The target is a TfoX N-terminal domain-containing protein from Nocardioidaceae: MAYDVELADRIRDVLETTDDLDVPSEVVEKQMFGGLGFLVGGHMAVAAGSRGDLMVRVDPDRAPELLALAHVEPMVMSGRPAEGWLRVAAEGCLEVDDLRRWVEVGLERVRQLPPKPGKG

The starting binder is a nanobody (VHH): QVQLVESGGGSVQAGGSLRLSCAASGQPFVQYNYGWFRQAPGKEREGVAALERITRRTYYADSVKGRFTVSLDNAKNTVYLQMNSLKPEDTALYYCAAVTIGRFKKLSPSKYSYWGQGTQVTVSA

In silico complex, binder last:
């Protein structure tokens, strides 16, 4: 499996019950190498990894604080850290409240991103 | 064990401002969520303000919303409560409290595991 199917189901449940979605927009799922991305308004907020790990989009200014937490590490893409992304190990997402908090972080970050350019 | 020491309490006239500080030590500051609580004589201890570290969400009792602001300074291992437009009803012993990230339940005092000794705030008419 390219991603953890049970984690993906759990993310769908959190997204359906999260009160802080500003727009009742369709959540688009995009299978990618090594995971399943969840996009809101064209921006990926989180992704389910293959080993129960969660990839979370974050404000880069917050990364040093969040990296000090247990089970949190830099997300590495193409051999280098991906700015504005963290990897949360499965142990950090076991409880529903833990998963919800991280999904909310990703959603809040996406709300802060500038609108996609109209010129494509 | 995390140890918490409040400071910044005192007496002030209604309409005034105070800033409470809570210095944390003994355990890594970033591994806890923090809240402010208060207890007036003859009343139950109540939640005043809390900040959930991971989400940066803040929670306030209705009676202080818009007047009080909770914040963190990670470099100083300190939690603050900025109290503006103080009222006599805000007179109480104010406590700082800590709870592990996974056990955070907003303003519920029974969920917080570590407590300071409190600092008195007295607001005169």
């Amino acid at each position: 499996m390219a991603y953890d199917v049970e984690l993906a189901d759990r993310i769908r449940d959190v997204l359906e019950t999260t009160d802080d979605l500003d727009v009742p927009s369709e959540v688009v799922e995009k299978q990618m190498f090594g995971g399943l991305g969840f996009l809101v308004g064209g921006h990926m907020a989180v992704a389910a990894g293959s080993r129960g790990d969660l990839m979370v989009r974050v404000d880069p200014d917050r990364a040093p604080e969040l990296l000090a937490l247990a089970h949190v590490e830099p997300m590495v893409m193409s051999g280098r850290p991906a700015e504005g992304w963290l990897r949360v190990a499965a142990e950090g997402c076991l409880e529903v409240d833990d998963l919800r908090r991280w999904v909310e972080v990703g959603l809040e970050r996406v709300r802060q991103l500038p609108p996609k350019p109209g010129k494509g | 064990q995390v140890q918490l020491v409040e400071s910044g309490g005192g007496s002030v006239q209604a309409g005034g401002s105070l800033r409470l500080s809570c210095a944390a030590s003994g355990q890594p500051f970033v591994q806890y969520n923090y809240g402010w609580f208060r207890q007036a004589p003859g009343k139950e201890r109540e939640g005043v303000a809390a900040l959930e570290r991971i989400t940066r969400r803040t929670y306030y009792a209705d009676s202080v919303k818009g007047r009080f602001t909770v914040s963190l300074d990670n470099a100083k291992n300190t939690v603050y409560l900025q109290m503006n437009s103080l009222k006599p009803e805000d007179t109480a012993l104010y406590y700082c409290a800590a709870v592990t990230i996974g056990r955070f339940k907003k303003l519920s005092p029974s969920k917080y595991s570590y407590w300071g000794q409190g600092t008195q705030v007295t607001v005169s008419a």

The site is mostly helical, with the target's hydrophobic L69 and W102 among its charged R62, E65, D97, R101 and E104. The nanobody initially engages it mainly through CDR2, from E52 to R57, while CDR3 adds a salt bridge. Numbering is sequential along each chain, not by an antibody scheme.

All structures and binding effects here come from computation rather than experiment. Each mutant changes the binder and is compared with the current lead, which at first is the starting design.

## Mutant 1

What does I101F, an aromatic replacement in CDR3, do?

Result: Predicted affinity decreases sharply. Binder I101 only grazes target L69 and R101. A ring might be expected to reach further, but the mutant has no reliable binding pose, and the starting design stays.

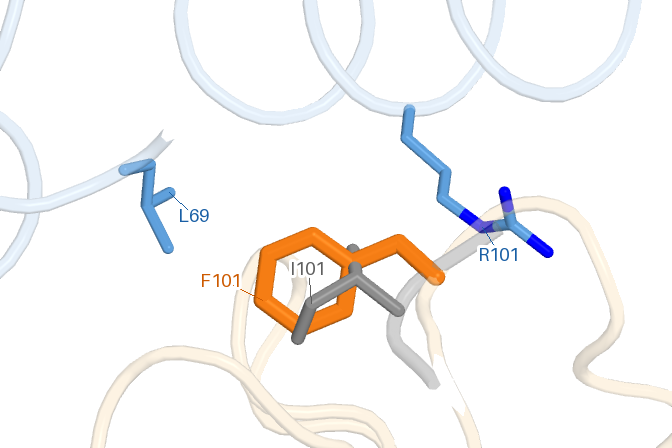
I101F near target L69 and R101, with the old side chain gray, the new one orange and target residues blue. Here and below, any dashes link polar atoms that lie close in one sampled model; only those that persist from model to model count as bonds in the text.

## Mutant 2

How does the larger ring of I101W fare?

Result: Again, predicted affinity decreases steeply. The light contact with target L69 and R101 gives way to an uncertain pose. This design may accommodate bulk poorly here, and it keeps its isoleucine.

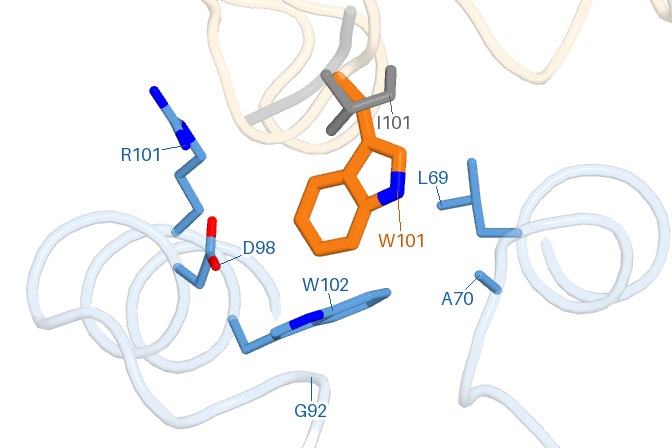
I101W among target L69, A70, D98, R101 and W102.

## Mutant 3

What follows from N33S+S108D, in CDR1 and CDR3?

Result: Predicted affinity increases, making this the current lead. Neither position has a steady target contact before or after. Elsewhere, binder N74 gains a hydrogen bond to target E65, and binder I101 a backbone hydrogen bond to target R101. The effect may be indirect, through loop shape, and cannot be assigned to either change alone.

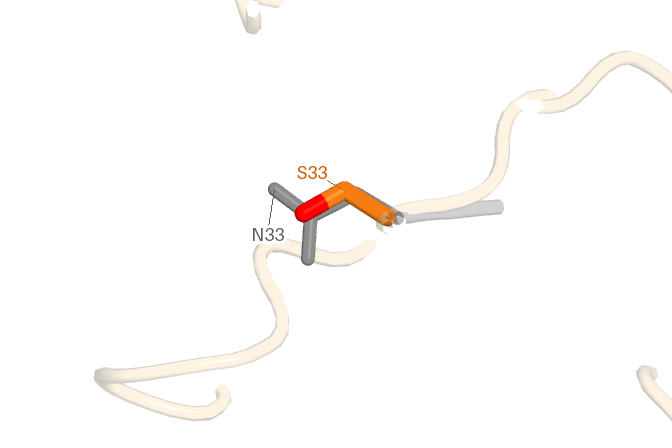
N33S, with no target residue close enough to show.

## Mutant 4

What happens when V30L+I54W enlarges side chains in CDR1 and CDR2?

Result: Predicted affinity decreases greatly, and the pair is dropped. In the current lead, V30 rests against target E65, while I54 sits against target L69, R101 and W102 and makes a backbone hydrogen bond to R62. The mutant cannot be placed reliably. Tryptophan may overfill that space, though V30L could also contribute.

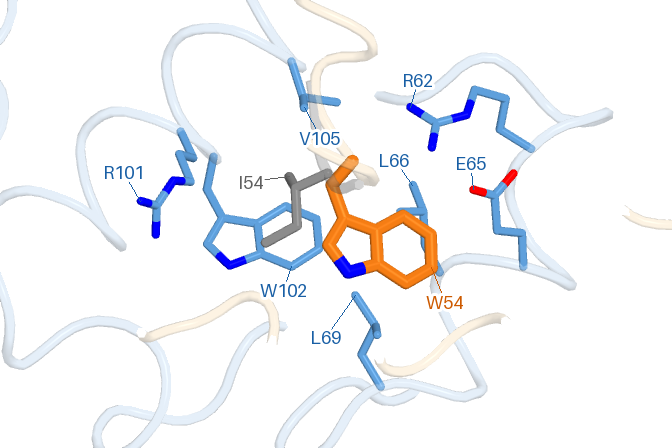
I54W laid onto the earlier design's pose, among target R62, L69, R101 and W102.

## Mutant 5

How does I101F behave with N33S+S108D present?

Result: Predicted affinity increases, and I101F joins the current lead. Isoleucine lies against target L69 and makes a backbone hydrogen bond to target R101; phenylalanine gives up that bond but covers both L69 and A70. Binder R53 replaces I54 against target L69, and binder F104 settles against target R101.

The ring plausibly suits this small hydrophobic patch. Since the same change is strongly unfavorable in the starting design, its value depends on the rest of the binder.

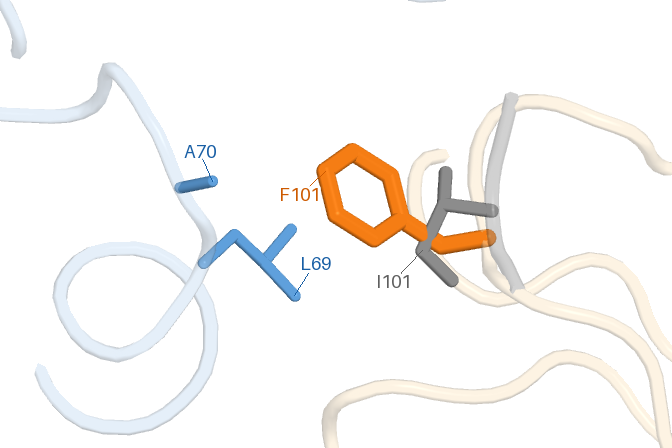
I101F beside target L69 and A70.

## Mutant 6

What is the effect of R53M+F101V, in CDR2 and CDR3?

Result: There is a large decrease in predicted affinity, so neither is kept. Binder M53 retains the backbone hydrogen bond to target R62 but loses arginine's salt bridge to E65 and its contact with L69. Binder V101 merely brushes target L69 and R101, whereas the ring covers L69 and A70. Binder I54 returns to L69, and F104 stops resting against target R101. Both lost charge pairing and reduced hydrophobic coverage may matter.

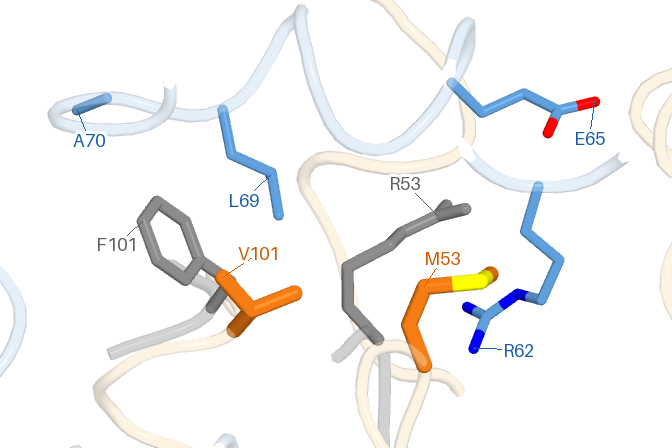
R53M+F101V with target R62, E65, L69 and A70.

## Mutant 7

What comes of R56E+F101W, a CDR2 charge reversal with a larger CDR3 ring?

Result: Predicted affinity decreases sharply, and the current lead stands. Binder R56 lies against target R62 despite their like charges, and forms a salt bridge with E65. Glutamate could complement R62 but repel E65, while tryptophan may fit poorly at target L69 and A70. No dependable pose emerges to distinguish these possibilities.

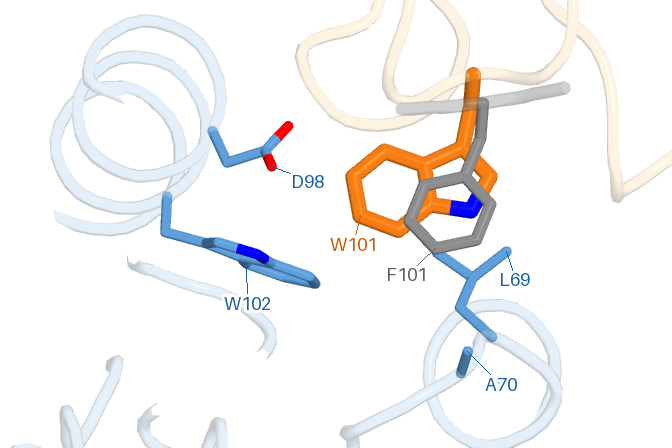
F101W near target L69, A70, D98 and W102.

## Mutant 8

How does CDR2 respond to T55I?

Result: This single change greatly decreases predicted affinity and is discarded. Binder T55 nestles against target R101 and E104, whereas the mutant's placement is uncertain. A small polar side chain probably suits these charged neighbors better than a larger hydrocarbon.

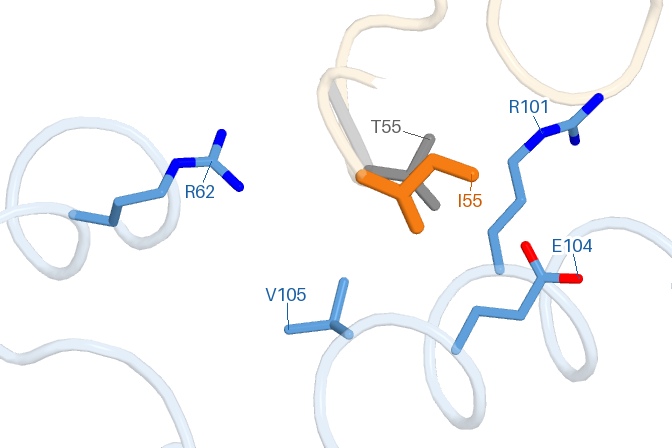
T55I among target R62, R101, E104 and V105.

## Mutant 9

What does removing a CDR3 charge with K105T do?

Result: Predicted affinity is about unchanged, and the current lead keeps K105. Threonine loses the salt bridge to target D97 and makes no steady contact of its own. Binder F104 also loses its packing against target R101. Both interactions appear dispensable in this setting.

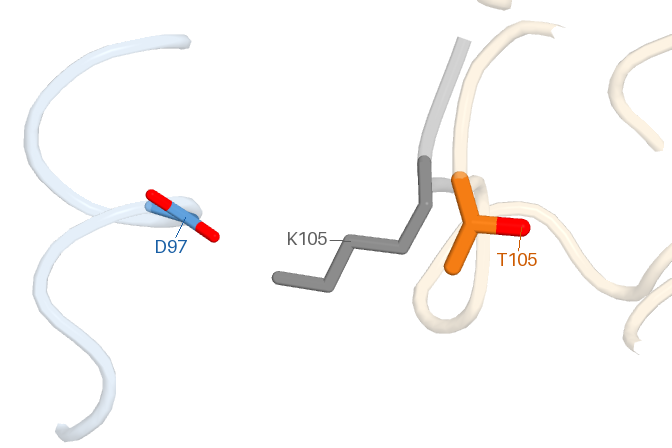
K105T beside target D97.

## Mutant 10

Where does F101I+K106G, both in CDR3, leave the design?

Result: Predicted affinity decreases, and the pair is set aside. Binder I101 touches target L69 and recovers its backbone hydrogen bond to target R101, but the A70 contact disappears and binder R53 leaves L69. Position 106 has no steady contact either way. Undoing mutant 5 is the likelier cause.

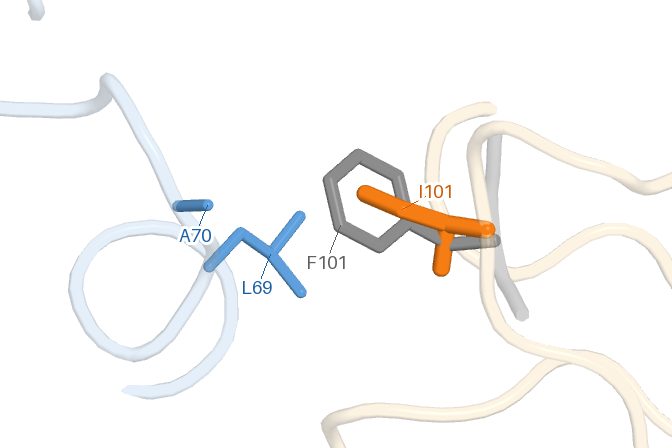
F101I beside target L69 and A70.

## Mutant 11

What happens with I54R+F101L, in CDR2 and CDR3?

Result: A steep decrease in predicted affinity rules out the pair, and no trustworthy pose is found. Binder I54 normally fits against target R101 and W102, where arginine would bring positive charge into a partly hydrophobic spot beside another arginine. Leucine also removes the ring from target L69 and A70. Either could be responsible.

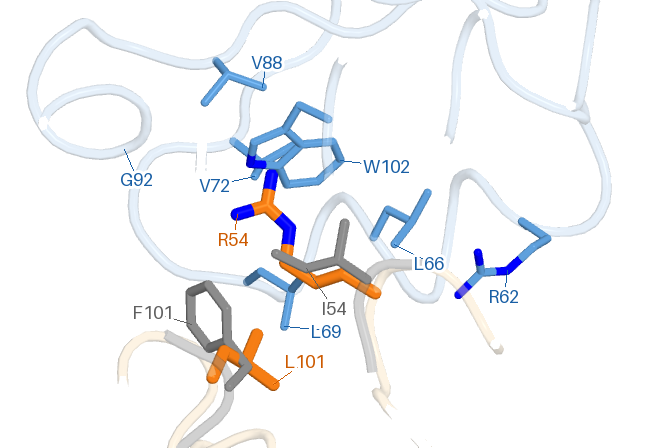
I54R+F101L laid onto the earlier design's pose, near target R62, L66, L69 and W102.

## Mutant 12

How does the CDR3 combination K105T+P109V compare?

Result: Predicted affinity stays roughly level, so the current lead remains. As in mutant 9, the salt bridge to target D97 goes, along with binder F104's packing against target R101. Neither proline nor valine at binder position 109 steadily touches the target, consistent with a tolerant position.

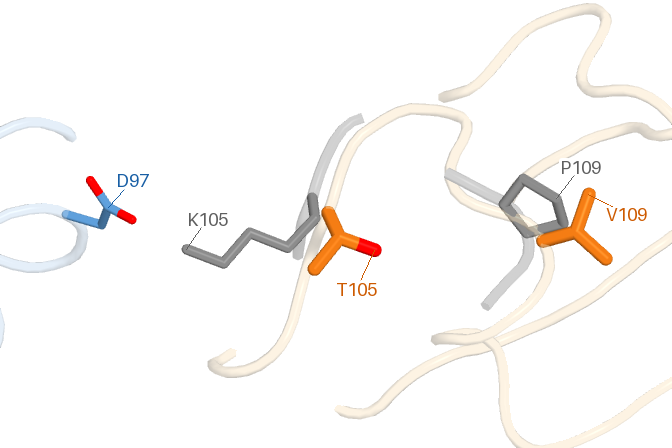
K105T+P109V with target D97.

## Mutant 13

What does F104Y do by adding a hydroxyl in CDR3?

Result: Predicted affinity decreases markedly, and the binder keeps F104. Tyrosine preserves the backbone hydrogen bond to target R101 but no longer lies against that residue. Binder F101 leaves target A70 for D98 and gains a backbone hydrogen bond to target R101, while binder I54 replaces R53 at target L69. The hydroxyl seems to force a less favorable arrangement across both loops.

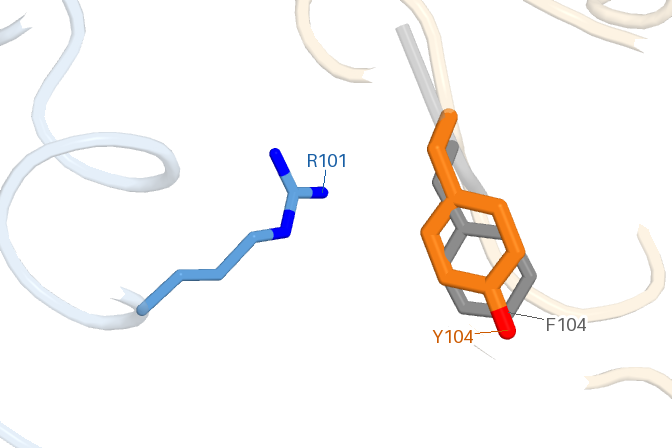
F104Y beside target R101.

## Mutant 14

How does I54L+F101I fare, keeping both positions hydrophobic?

Result: Predicted affinity decreases by a wide margin, and neither change is adopted. The contacts of binder I54 with target R101 and W102, and of F101 with target L69 and A70, give way to an unresolved pose. F101I accompanies a smaller loss in mutant 10, suggesting that branching at position 54 matters, although I54L is not tested alone.

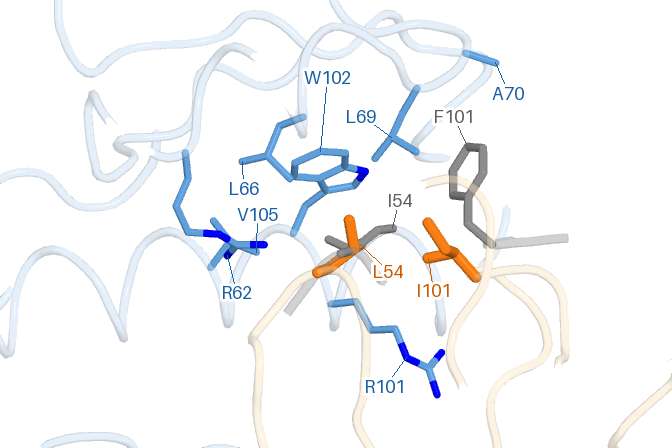
I54L+F101I among target R62, L69, A70, R101 and W102.

## Mutant 15

What follows when R53P puts proline into CDR2?

Result: Predicted affinity decreases sharply, so arginine stays. Binder R53 provides a salt bridge to target E65, contact with L69 and a backbone hydrogen bond to R62. The mutant has no convincing pose. Proline cannot pair with E65, and its constrained backbone may also distort the loop.

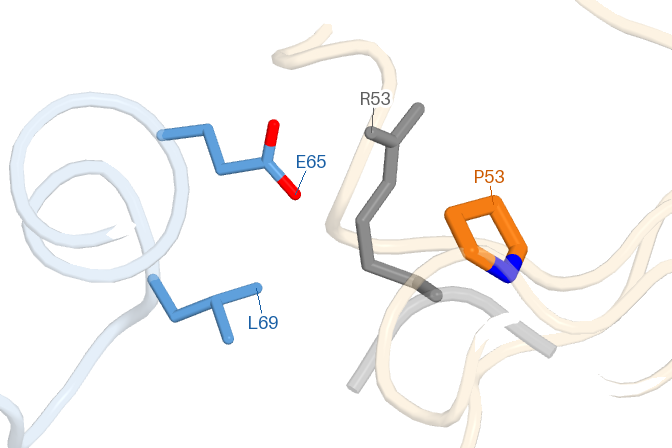
R53P near target E65 and L69.

## Mutant 16

What is the effect of Q31W+R57N, in CDR1 and CDR2?

Result: The pair strongly decreases predicted affinity and is dropped. In the current lead, Q31 hydrogen-bonds to the backbone of target A68, and R57 forms a salt bridge with target E104. Added bulk could disrupt the first and lost charge the second, but the mutant's pose is too uncertain to tell.

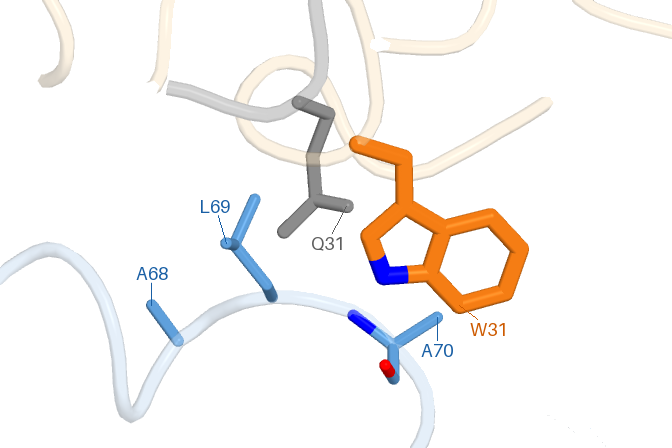
Q31W near target A68, L69 and A70.

## Mutant 17

What does E52I+F101I, in CDR2 and CDR3, bring?

Result: Predicted affinity decreases greatly, leaving the current lead in place. Binder E52 rests against target R101 and forms a salt bridge with it, which isoleucine cannot do. That loss plausibly compounds removal of the ring from target L69 and A70, though no reliable pose confirms it.

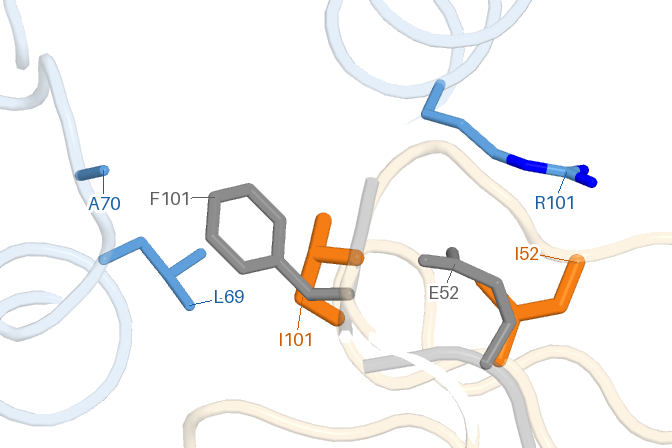
E52I+F101I with target L69, A70 and R101.

## Mutant 18

What happens when K106G+S113D makes CDR3 more negative?

Result: Predicted affinity increases, and this becomes the current lead. Neither position steadily contacts the target before or after, so direct contacts do not explain the gain. Altered charge or loop flexibility might, but neither change is tested alone.

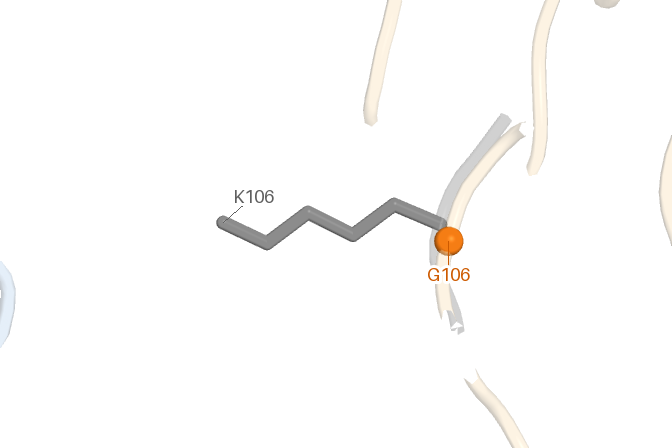
K106G, with no target residue near enough to show.

## The best design and what the target favors

Mutant 18 is the best overall, carrying N33S+I101F+K106G+S108D+S113D, with a large increase in predicted affinity over the start and a confidently modelled interface.

Its sequence is: QVQLVESGGGSVQAGGSLRLSCAASGQPFVQYSYGWFRQAPGKEREGVAALERITRRTYYADSVKGRFTVSLDNAKNTVYLQMNSLKPEDTALYYCAAVTFGRFKGLDPSKYDYWGQGTQVTVSA

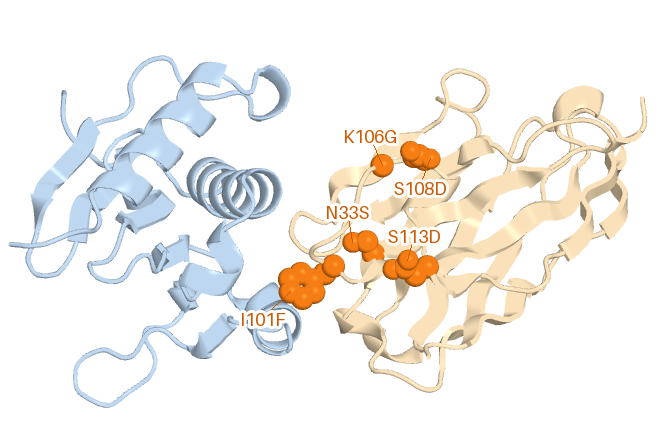
The whole final complex, with the target pale blue, the binder pale orange and side chains that differ from the start as orange spheres.

The predictions favor preserving CDR2 and its charge pairs: acidic E52 with target R101, basic R53 and R56 with target E65, and basic R57 with target E104 and, in the final model, D20. Between them, the binder does best with isoleucine at 54 against target R101 and W102, and small, polar threonine at 55. Only positions 53 and 55 are changed alone, so the other CDR2 preferences are less certain, as is that for CDR1 Q31 at the backbone of target A68.

In CDR3, the predictions favor phenylalanine at 104 against target R101 and, once N33S+S108D is present, at 101 over target L69 and A70. That pair and K106G+S113D both increase predicted affinity without steady contacts of their own, while binder K105's salt bridge appears optional. The models argue against removing CDR2 charges, putting proline at 53, reshaping the side chain at 54, placing isoleucine at 55, replacing the established phenylalanine at 101 or adding a hydroxyl to F104.